Nanobody mutations against a DUF2786 protein

The target is a DUF2786 domain-containing protein from Proteus: MNEKDRAIIKLKKLMVLAERASNENEASNAFSKARAFMKKHNISLSEIYNPISNDNEQQTREEQHRREEQQRIEEQRKI

The starting nanobody binder, numbered sequentially along its chain: EVQLVESGGGVVQPGGSLRLSCVASRIIFPLYVMAWYRQTPGNQRDWLATISISGITKYADSVKGRFTVSRDNAKNTVYLQMNSLRPEDTALYYCRDMLFDYWGQGTLVTVSS

The predicted pose of the binder on its target:
Amino acid sequence: MNEKDRAIIKLKKLMVLAERASNENEASNAFSKARAFMKKHNISLSEIYNPISNDNEQQTREEQHRREEQQRIEEQRKI
Amino acid sequence: EVQLVESGGGVVQPGGSLRLSCVASRIIFPLYVMAWYRQTPGNQRDWLATISISGITKYADSVKGRFTVSRDNAKNTVYLQMNSLRPEDTALYYCRDMLFDYWGQGTLVTVSS
């Protein structure tokens, strides 16, 4: 795991905390810090959401497909 | 550059309903946390509601139970459904991308008897 990958993990944690802040002003300030952190580490929003490659959606679809295939195999074994 | 455009404002009688839309353009990623605010002349913008990318919603006490925020990630759009409108809801309504601090131009809602 490289230094940028560690920074992305830390950034995601910061963003979750910002999302759960107790009031709007705390949330605004926390998101401002997240922006500064992204700039410092050259992290793009696409690297957080994986929207260009749809990696999270694709991994989720692949996992769902894997579960469905495992289910079919188990159903065949019961006959 | 991200651009946020609000629409759906207008004139409505007390007790009426309106649905506001906020469409984001010139983006290649989904909006993370979006919020709705309103402003009357001479006052600060008041926060109303927030919706996260995962669908977590929060509301100011003044609108809880009357307003509902929702989103359509495929359309990069957030909505504010406003029910049981009151004259004090008359304001310019804004949407905001909280992560990048982008604001729309606002859409005017007038509630008059």

All structures and binding effects here are model predictions, so experiments might show something different.

How would you rate Phe29Tyr, in the binder's CDR1 loop, for affinity: positive, negative or null?

Result: positive, the prediction says. Phe29 rests against the target's Leu45 and Tyr49. Tyrosine keeps both contacts and, longer by a hydroxyl, also reaches Ser46. Elsewhere, binder Ser54 and Met98 gain backbone hydrogen bonds to target Glu19 and Arg35, so the benefit may be partly indirect. This design becomes the current lead.

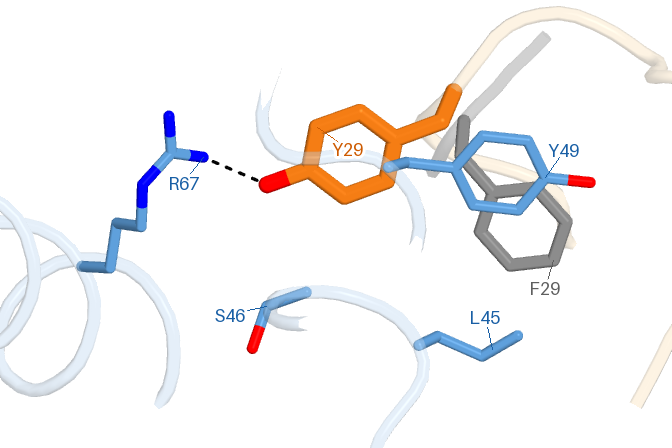
Phe29Tyr beside target Leu45, Ser46 and Tyr49, with the old side chain gray, the new one orange and target residues blue. The close-ups each come from a single predicted structure, whose polar contacts are dashed; the text follows the consensus of the predictions, so the two can differ.

Is Leu99Phe, in CDR3, a good idea or a bad one for binding?

Result: a bad idea here, as predicted binding drops sharply. Leu99 lies against target Met15 and Phe31, with its backbone hydrogen-bonded to Arg35. Phenylalanine retains all this and adds packing with Arg35, Met38 and Leu45, but the binder shifts, and Ser54 and Met98 lose their new hydrogen bonds. The ring may be too bulky for its present surroundings. Leu99 stays.

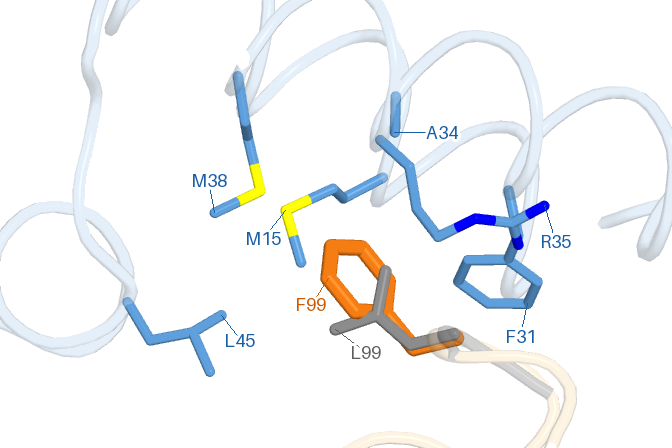
Leu99Phe among target Met15, Phe31, Arg35, Met38 and Leu45.

Would Met98Leu, also in CDR3, make the binder hold the target any differently from the current lead?

Result: yes, it is predicted to hold much more weakly. Met98 stretches across target Ala27, Ser28 and Phe31, while its backbone bonds to Arg35. Leucine keeps only Phe31. Binder Lys58 gains a hydrogen bond, but Tyr29, Tyr32 and Ser54 each lose a contact. A long, flexible chain probably follows this helical surface better than a branched one, and methionine is retained.

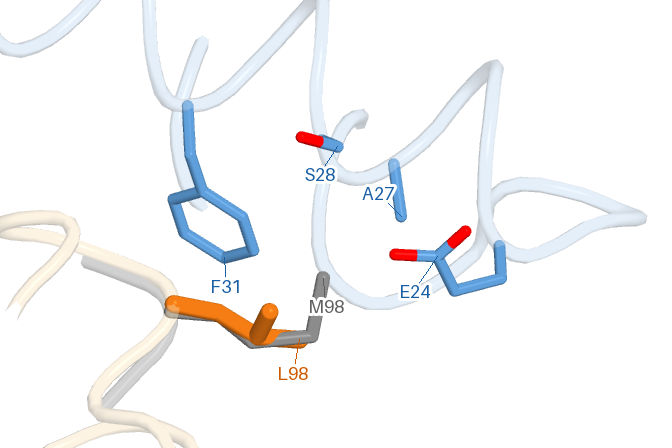
Met98Leu near target Ala27, Ser28 and Phe31.

With Phe100Leu in CDR3, is binding tightened or loosened?

Result: tightened, by the look of the model. Phe100 touches target Met38 and Leu45, whereas leucine touches only Leu45. Binder Tyr32 picks up packing with target Tyr49, although binder Arg96 now approaches the like-charged target Arg35. These contacts do not clearly explain the gain; perhaps a smaller hydrophobic group lets the loop settle more comfortably. The current lead now carries Tyr29 and Leu100.

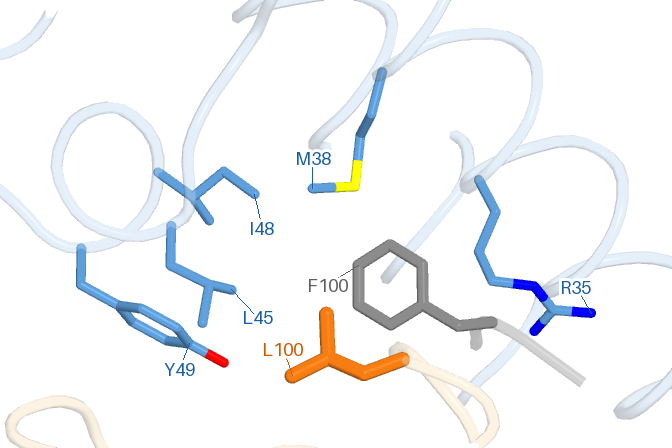
Phe100Leu near target Met38, Leu45 and Tyr49.

If Leu99Asp were the only difference from the current lead, would binding remain the same?

Result: no, it is expected to fall steeply. Where leucine nestles against target Met15 and Phe31, aspartate leaves the model without a reliable bound arrangement. Burying a carboxylate among greasy side chains means stripping away its water, a cost that nearby target Arg35 apparently cannot repay. The mutation is dropped.

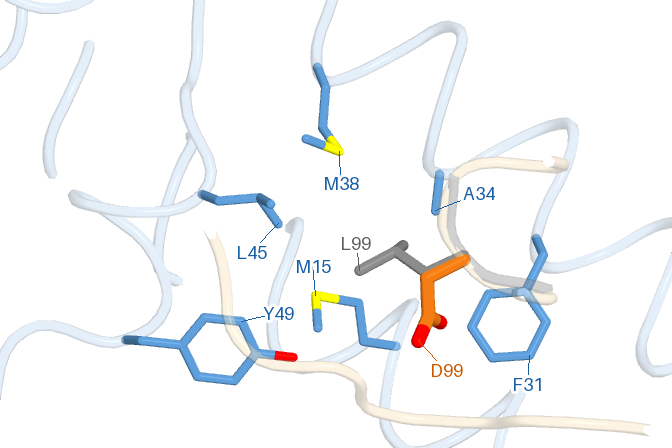
Leu99Asp near target Met15, Phe31 and Met38.

Is Pro30Tyr, in CDR1, positive, negative or null for affinity?

Result: strongly negative, according to the prediction. Proline and tyrosine both lie against target Tyr49 and form a backbone hydrogen bond to it, so the contacts offer no explanation. Proline restricts backbone rotation, and it may be holding the loop in a shape ready to bind. Pro30 remains.

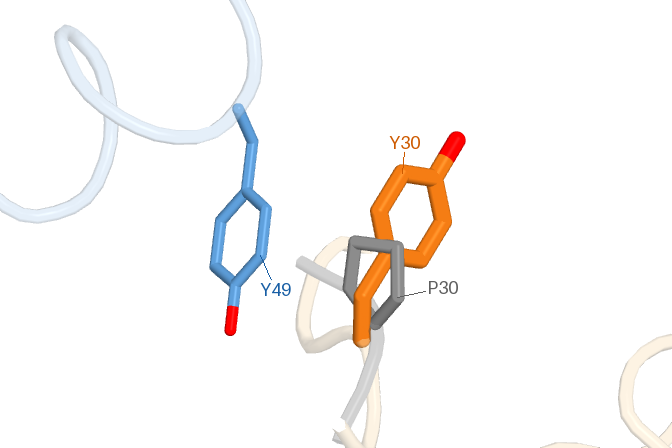
Pro30Tyr beside target Tyr49.

What about Ser52Lys in CDR2: good idea or bad?

Result: bad, with a large predicted loss. Ser52 sits against target Glu19 and hydrogen-bonds to it. Lysine could in principle pair with that acid, yet no dependable complex emerges. Its long chain probably cannot fit where a small hydroxyl does, and target Arg20 nearby may repel it. Serine is kept.

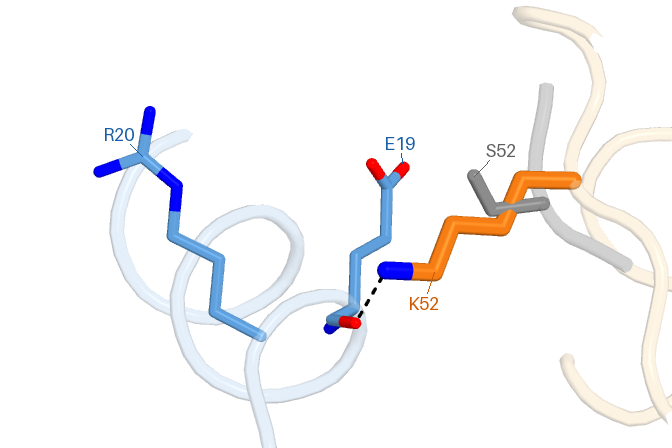
Ser52Lys near target Glu19 and Arg20.

Would Pro30Ile change how strongly the binder holds on?

Result: yes, computed binding is far weaker. Isoleucine gives up proline's packing and hydrogen bond with target Tyr49 and meets Leu45 instead. Its neighbour Tyr29 loses Leu45, Ser46 and Tyr49 altogether, and new contacts from binder Lys58 and Leu99 do not compensate. This looks like a rearranged CDR1, consistent with proline shaping the loop. The current lead stands.

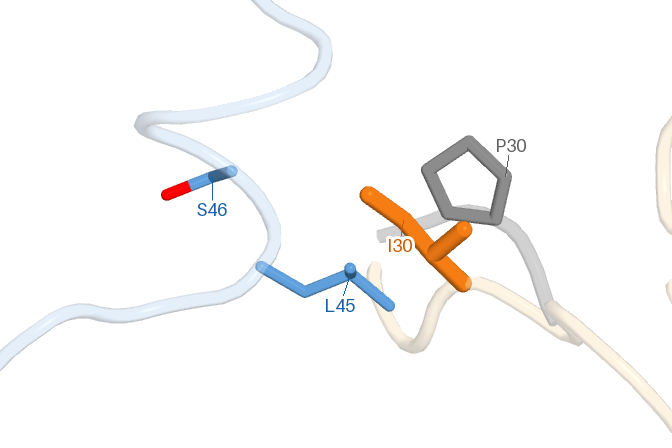
Pro30Ile near target Leu45 and Ser46.

Does Pro30Arg tighten binding or loosen it?

Result: it loosens it considerably in the model. Arginine preserves both interactions with target Tyr49, but binder Tyr29 slips off target Ser46, and binder Tyr32 and Ser52 lose hydrogen bonds to the target's Met15 backbone and Glu19. Aromatic, branched and charged replacements all fare poorly, which points to proline's backbone constraint as the reason to keep it.

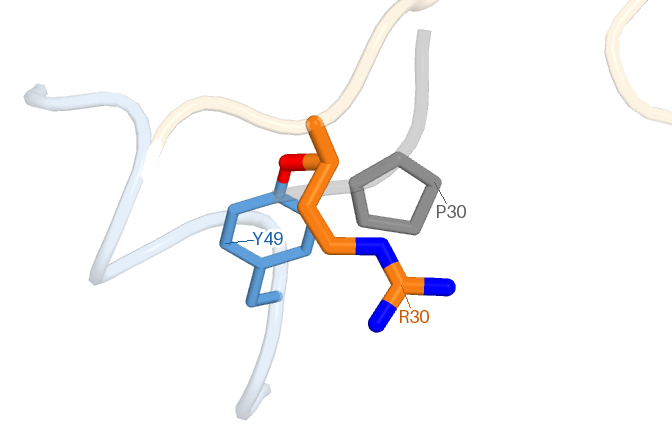
Pro30Arg beside target Tyr49.

If Ser54Asn, in CDR2, were the sole change, would binding stay as it is?

Result: no, a large decrease is predicted. Ser54 hydrogen-bonds to target Glu19 through both backbone and side chain. Asparagine, though also polar, makes no lasting target contact. Binder Ser52 loses its bond to Glu19 too, and Tyr32 loses contacts with target Met15 and Tyr49. The geometry seems to need serine's short reach, so Ser54 stays.

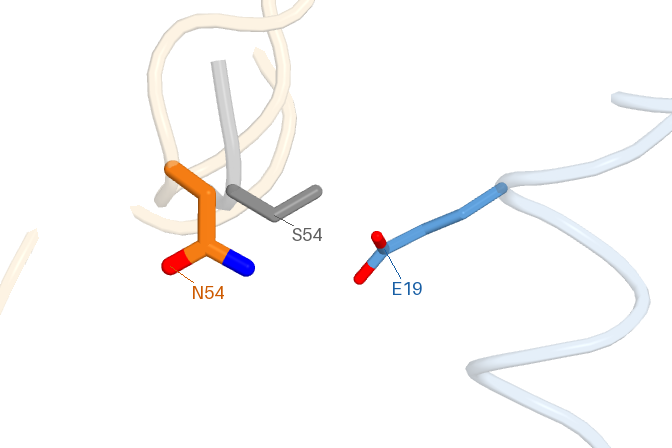
Ser54Asn near target Glu19.

How does Ser54Leu rate: positive, negative or null?

Result: most likely negative, with a big fall in computed affinity. Leucine has no hydroxyl to offer target Glu19 and finds no stable contact in exchange. Binder Ser52 also lets go of Glu19, and Met98 leaves target Ala27. Both larger replacements thus appear to disrupt the cluster around this glutamate, and neither is adopted.

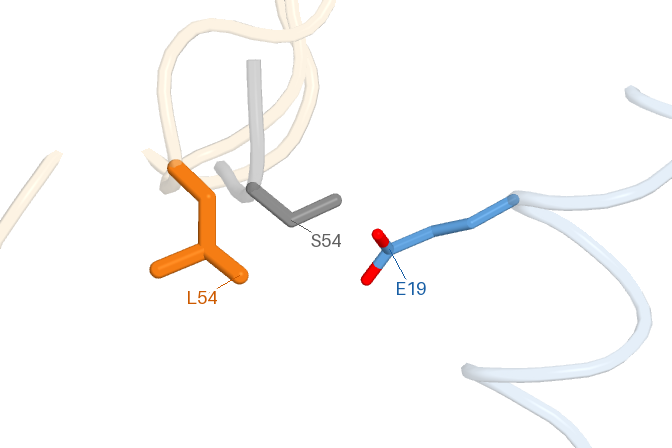
Ser54Leu near target Glu19.

Back in CDR1, is Tyr29Leu a good move or a bad one?

Result: neither, really, since predicted binding holds about steady. Leucine covers the same target residues as tyrosine, Leu45, Ser46 and Tyr49, although binder Tyr32 loses its contact with Tyr49. Covering this patch seems to matter more than having a ring or a hydroxyl. With no clear gain, Tyr29 is retained.

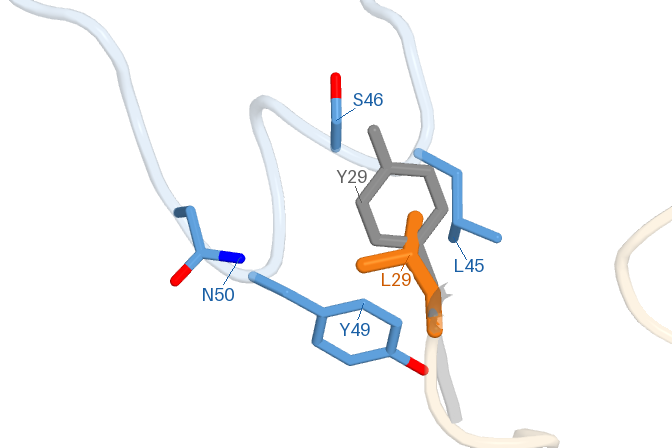
Tyr29Leu beside target Leu45, Ser46 and Tyr49.

Would Tyr32Trp, in CDR1, bind any differently from the current lead?

Result: yes, more weakly by prediction. Tyr32 packs against target Met15, Glu19, Phe31 and Tyr49, and hydrogen-bonds to Glu19 and the Met15 backbone. Tryptophan preserves everything except the interactions with Glu19. Its ring nitrogen apparently cannot do all the work of tyrosine's hydroxyl, so tyrosine stays.

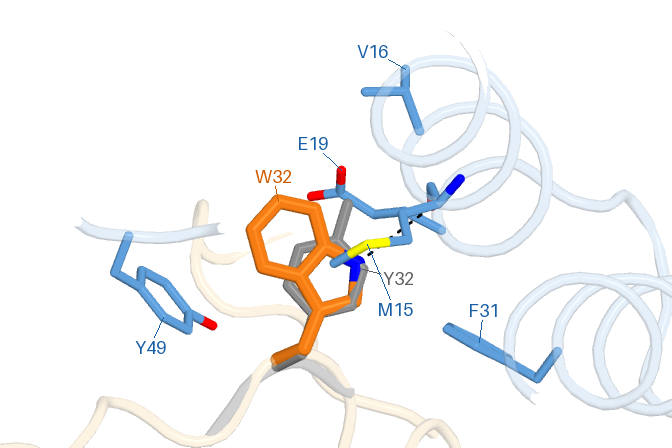
Tyr32Trp among target Met15, Glu19, Phe31 and Tyr49.

With Leu99Phe made in the current lead, which carries Leu100, is binding tightened or loosened?

Result: tightened, as modelled. Phenylalanine keeps leucine's contacts with target Met15 and Phe31 and the backbone bond to Arg35, then extends to Met38 and Leu45. Only the contact between binder Tyr32 and target Tyr49 is lost. The earlier, much weaker Leu99Phe design differs from this one solely in having Phe100. Adjacent rings plausibly compete for the same space, and Leu100 leaves room for one at 99. This becomes the current lead.

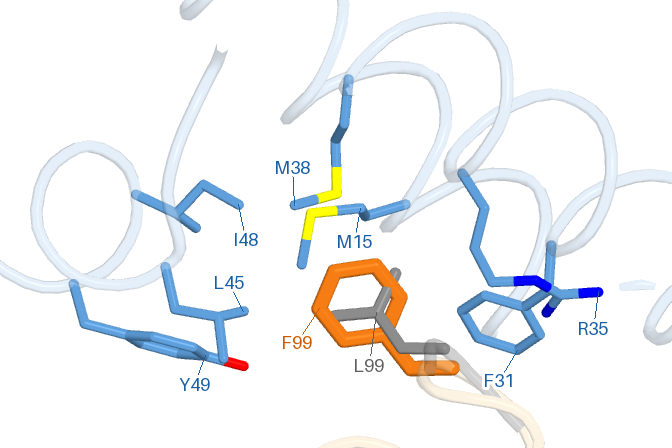
Leu99Phe among target Met15, Phe31, Met38 and Leu45.

If Tyr29Lys were the only difference, would binding be unchanged?

Result: no, the model shows a steep decrease. Tyrosine covers target Leu45, Ser46 and Tyr49, while lysine merely grazes Tyr49. Binder Arg96 moves away from target Arg35, but any relief from repulsion is evidently insufficient. The charged tip probably prefers water to this largely nonpolar patch. Tyr29 is kept.

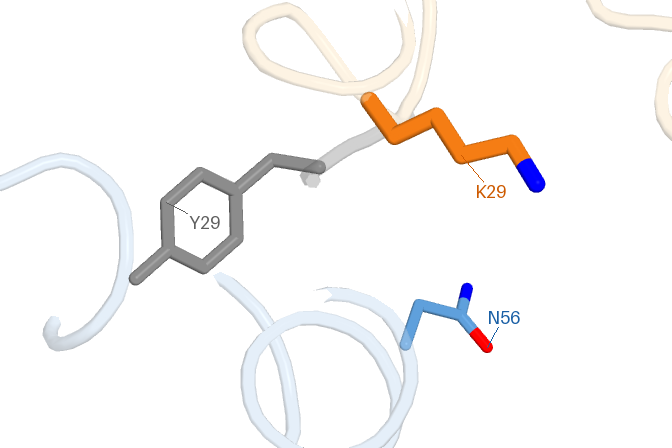
Tyr29Lys with target Asn56.

Would you call Leu100Thr, in CDR3, positive, negative or null?

Result: heavily negative in the prediction. Leu100 leans on target Leu45, and with threonine the model cannot place the binder with confidence. Threonine may be too short and polar to supply that contact, or its branching near the backbone may disturb the loop. Leu100 remains.

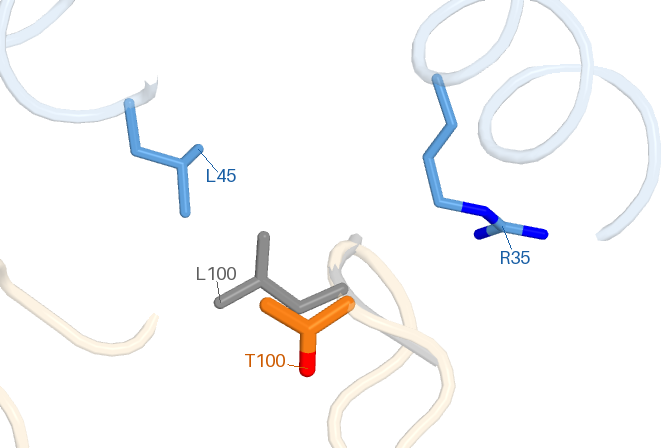
Leu100Thr near target Arg35 and Leu45.

The best design overall combines Phe29Tyr, Leu99Phe and Phe100Leu. It has a confidently modelled interface and is predicted to bind far better than the starting nanobody.

Its sequence: EVQLVESGGGVVQPGGSLRLSCVASRIIYPLYVMAWYRQTPGNQRDWLATISISGITKYADSVKGRFTVSRDNAKNTVYLQMNSLRPEDTALYYCRDMFLDYWGQGTLVTVSS

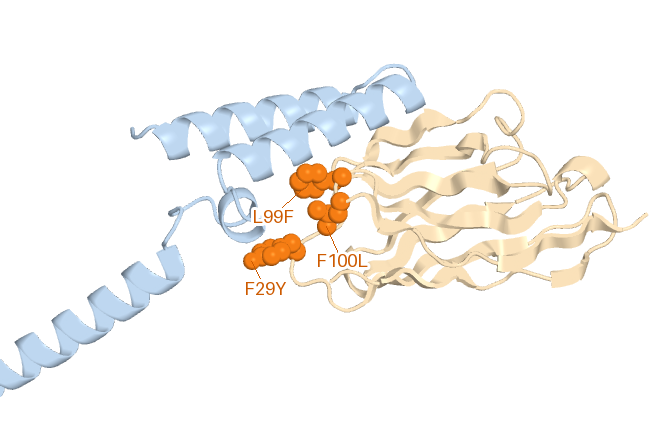
The final complex, with the target pale blue, the binder pale orange and the mutated side chains as orange spheres.

So what does this target want? The predictions favor hydrophobic coverage of its Met15, Phe31, Met38 and Leu45. On the binder, that means flexible methionine at 98 and phenylalanine at 99, provided 100 is a medium-sized nonpolar residue such as leucine. Tyrosine or leucine at 29 covers the target's Leu45, Ser46 and Tyr49, with Pro30 probably bracing the loop.

For target Glu19, the predictions favor closely fitted hydroxyls from binder Tyr32, Ser52 and Ser54. Binder Tyr37 and Arg96 also engage target Glu24, and binder Asp101 forms a salt bridge with target Arg35, though no mutation tests these positions.

The predictions argue against putting charges on the hydrophobic patches, enlarging either serine, replacing Pro30, placing threonine at 100, or setting phenylalanines side by side at 99 and 100.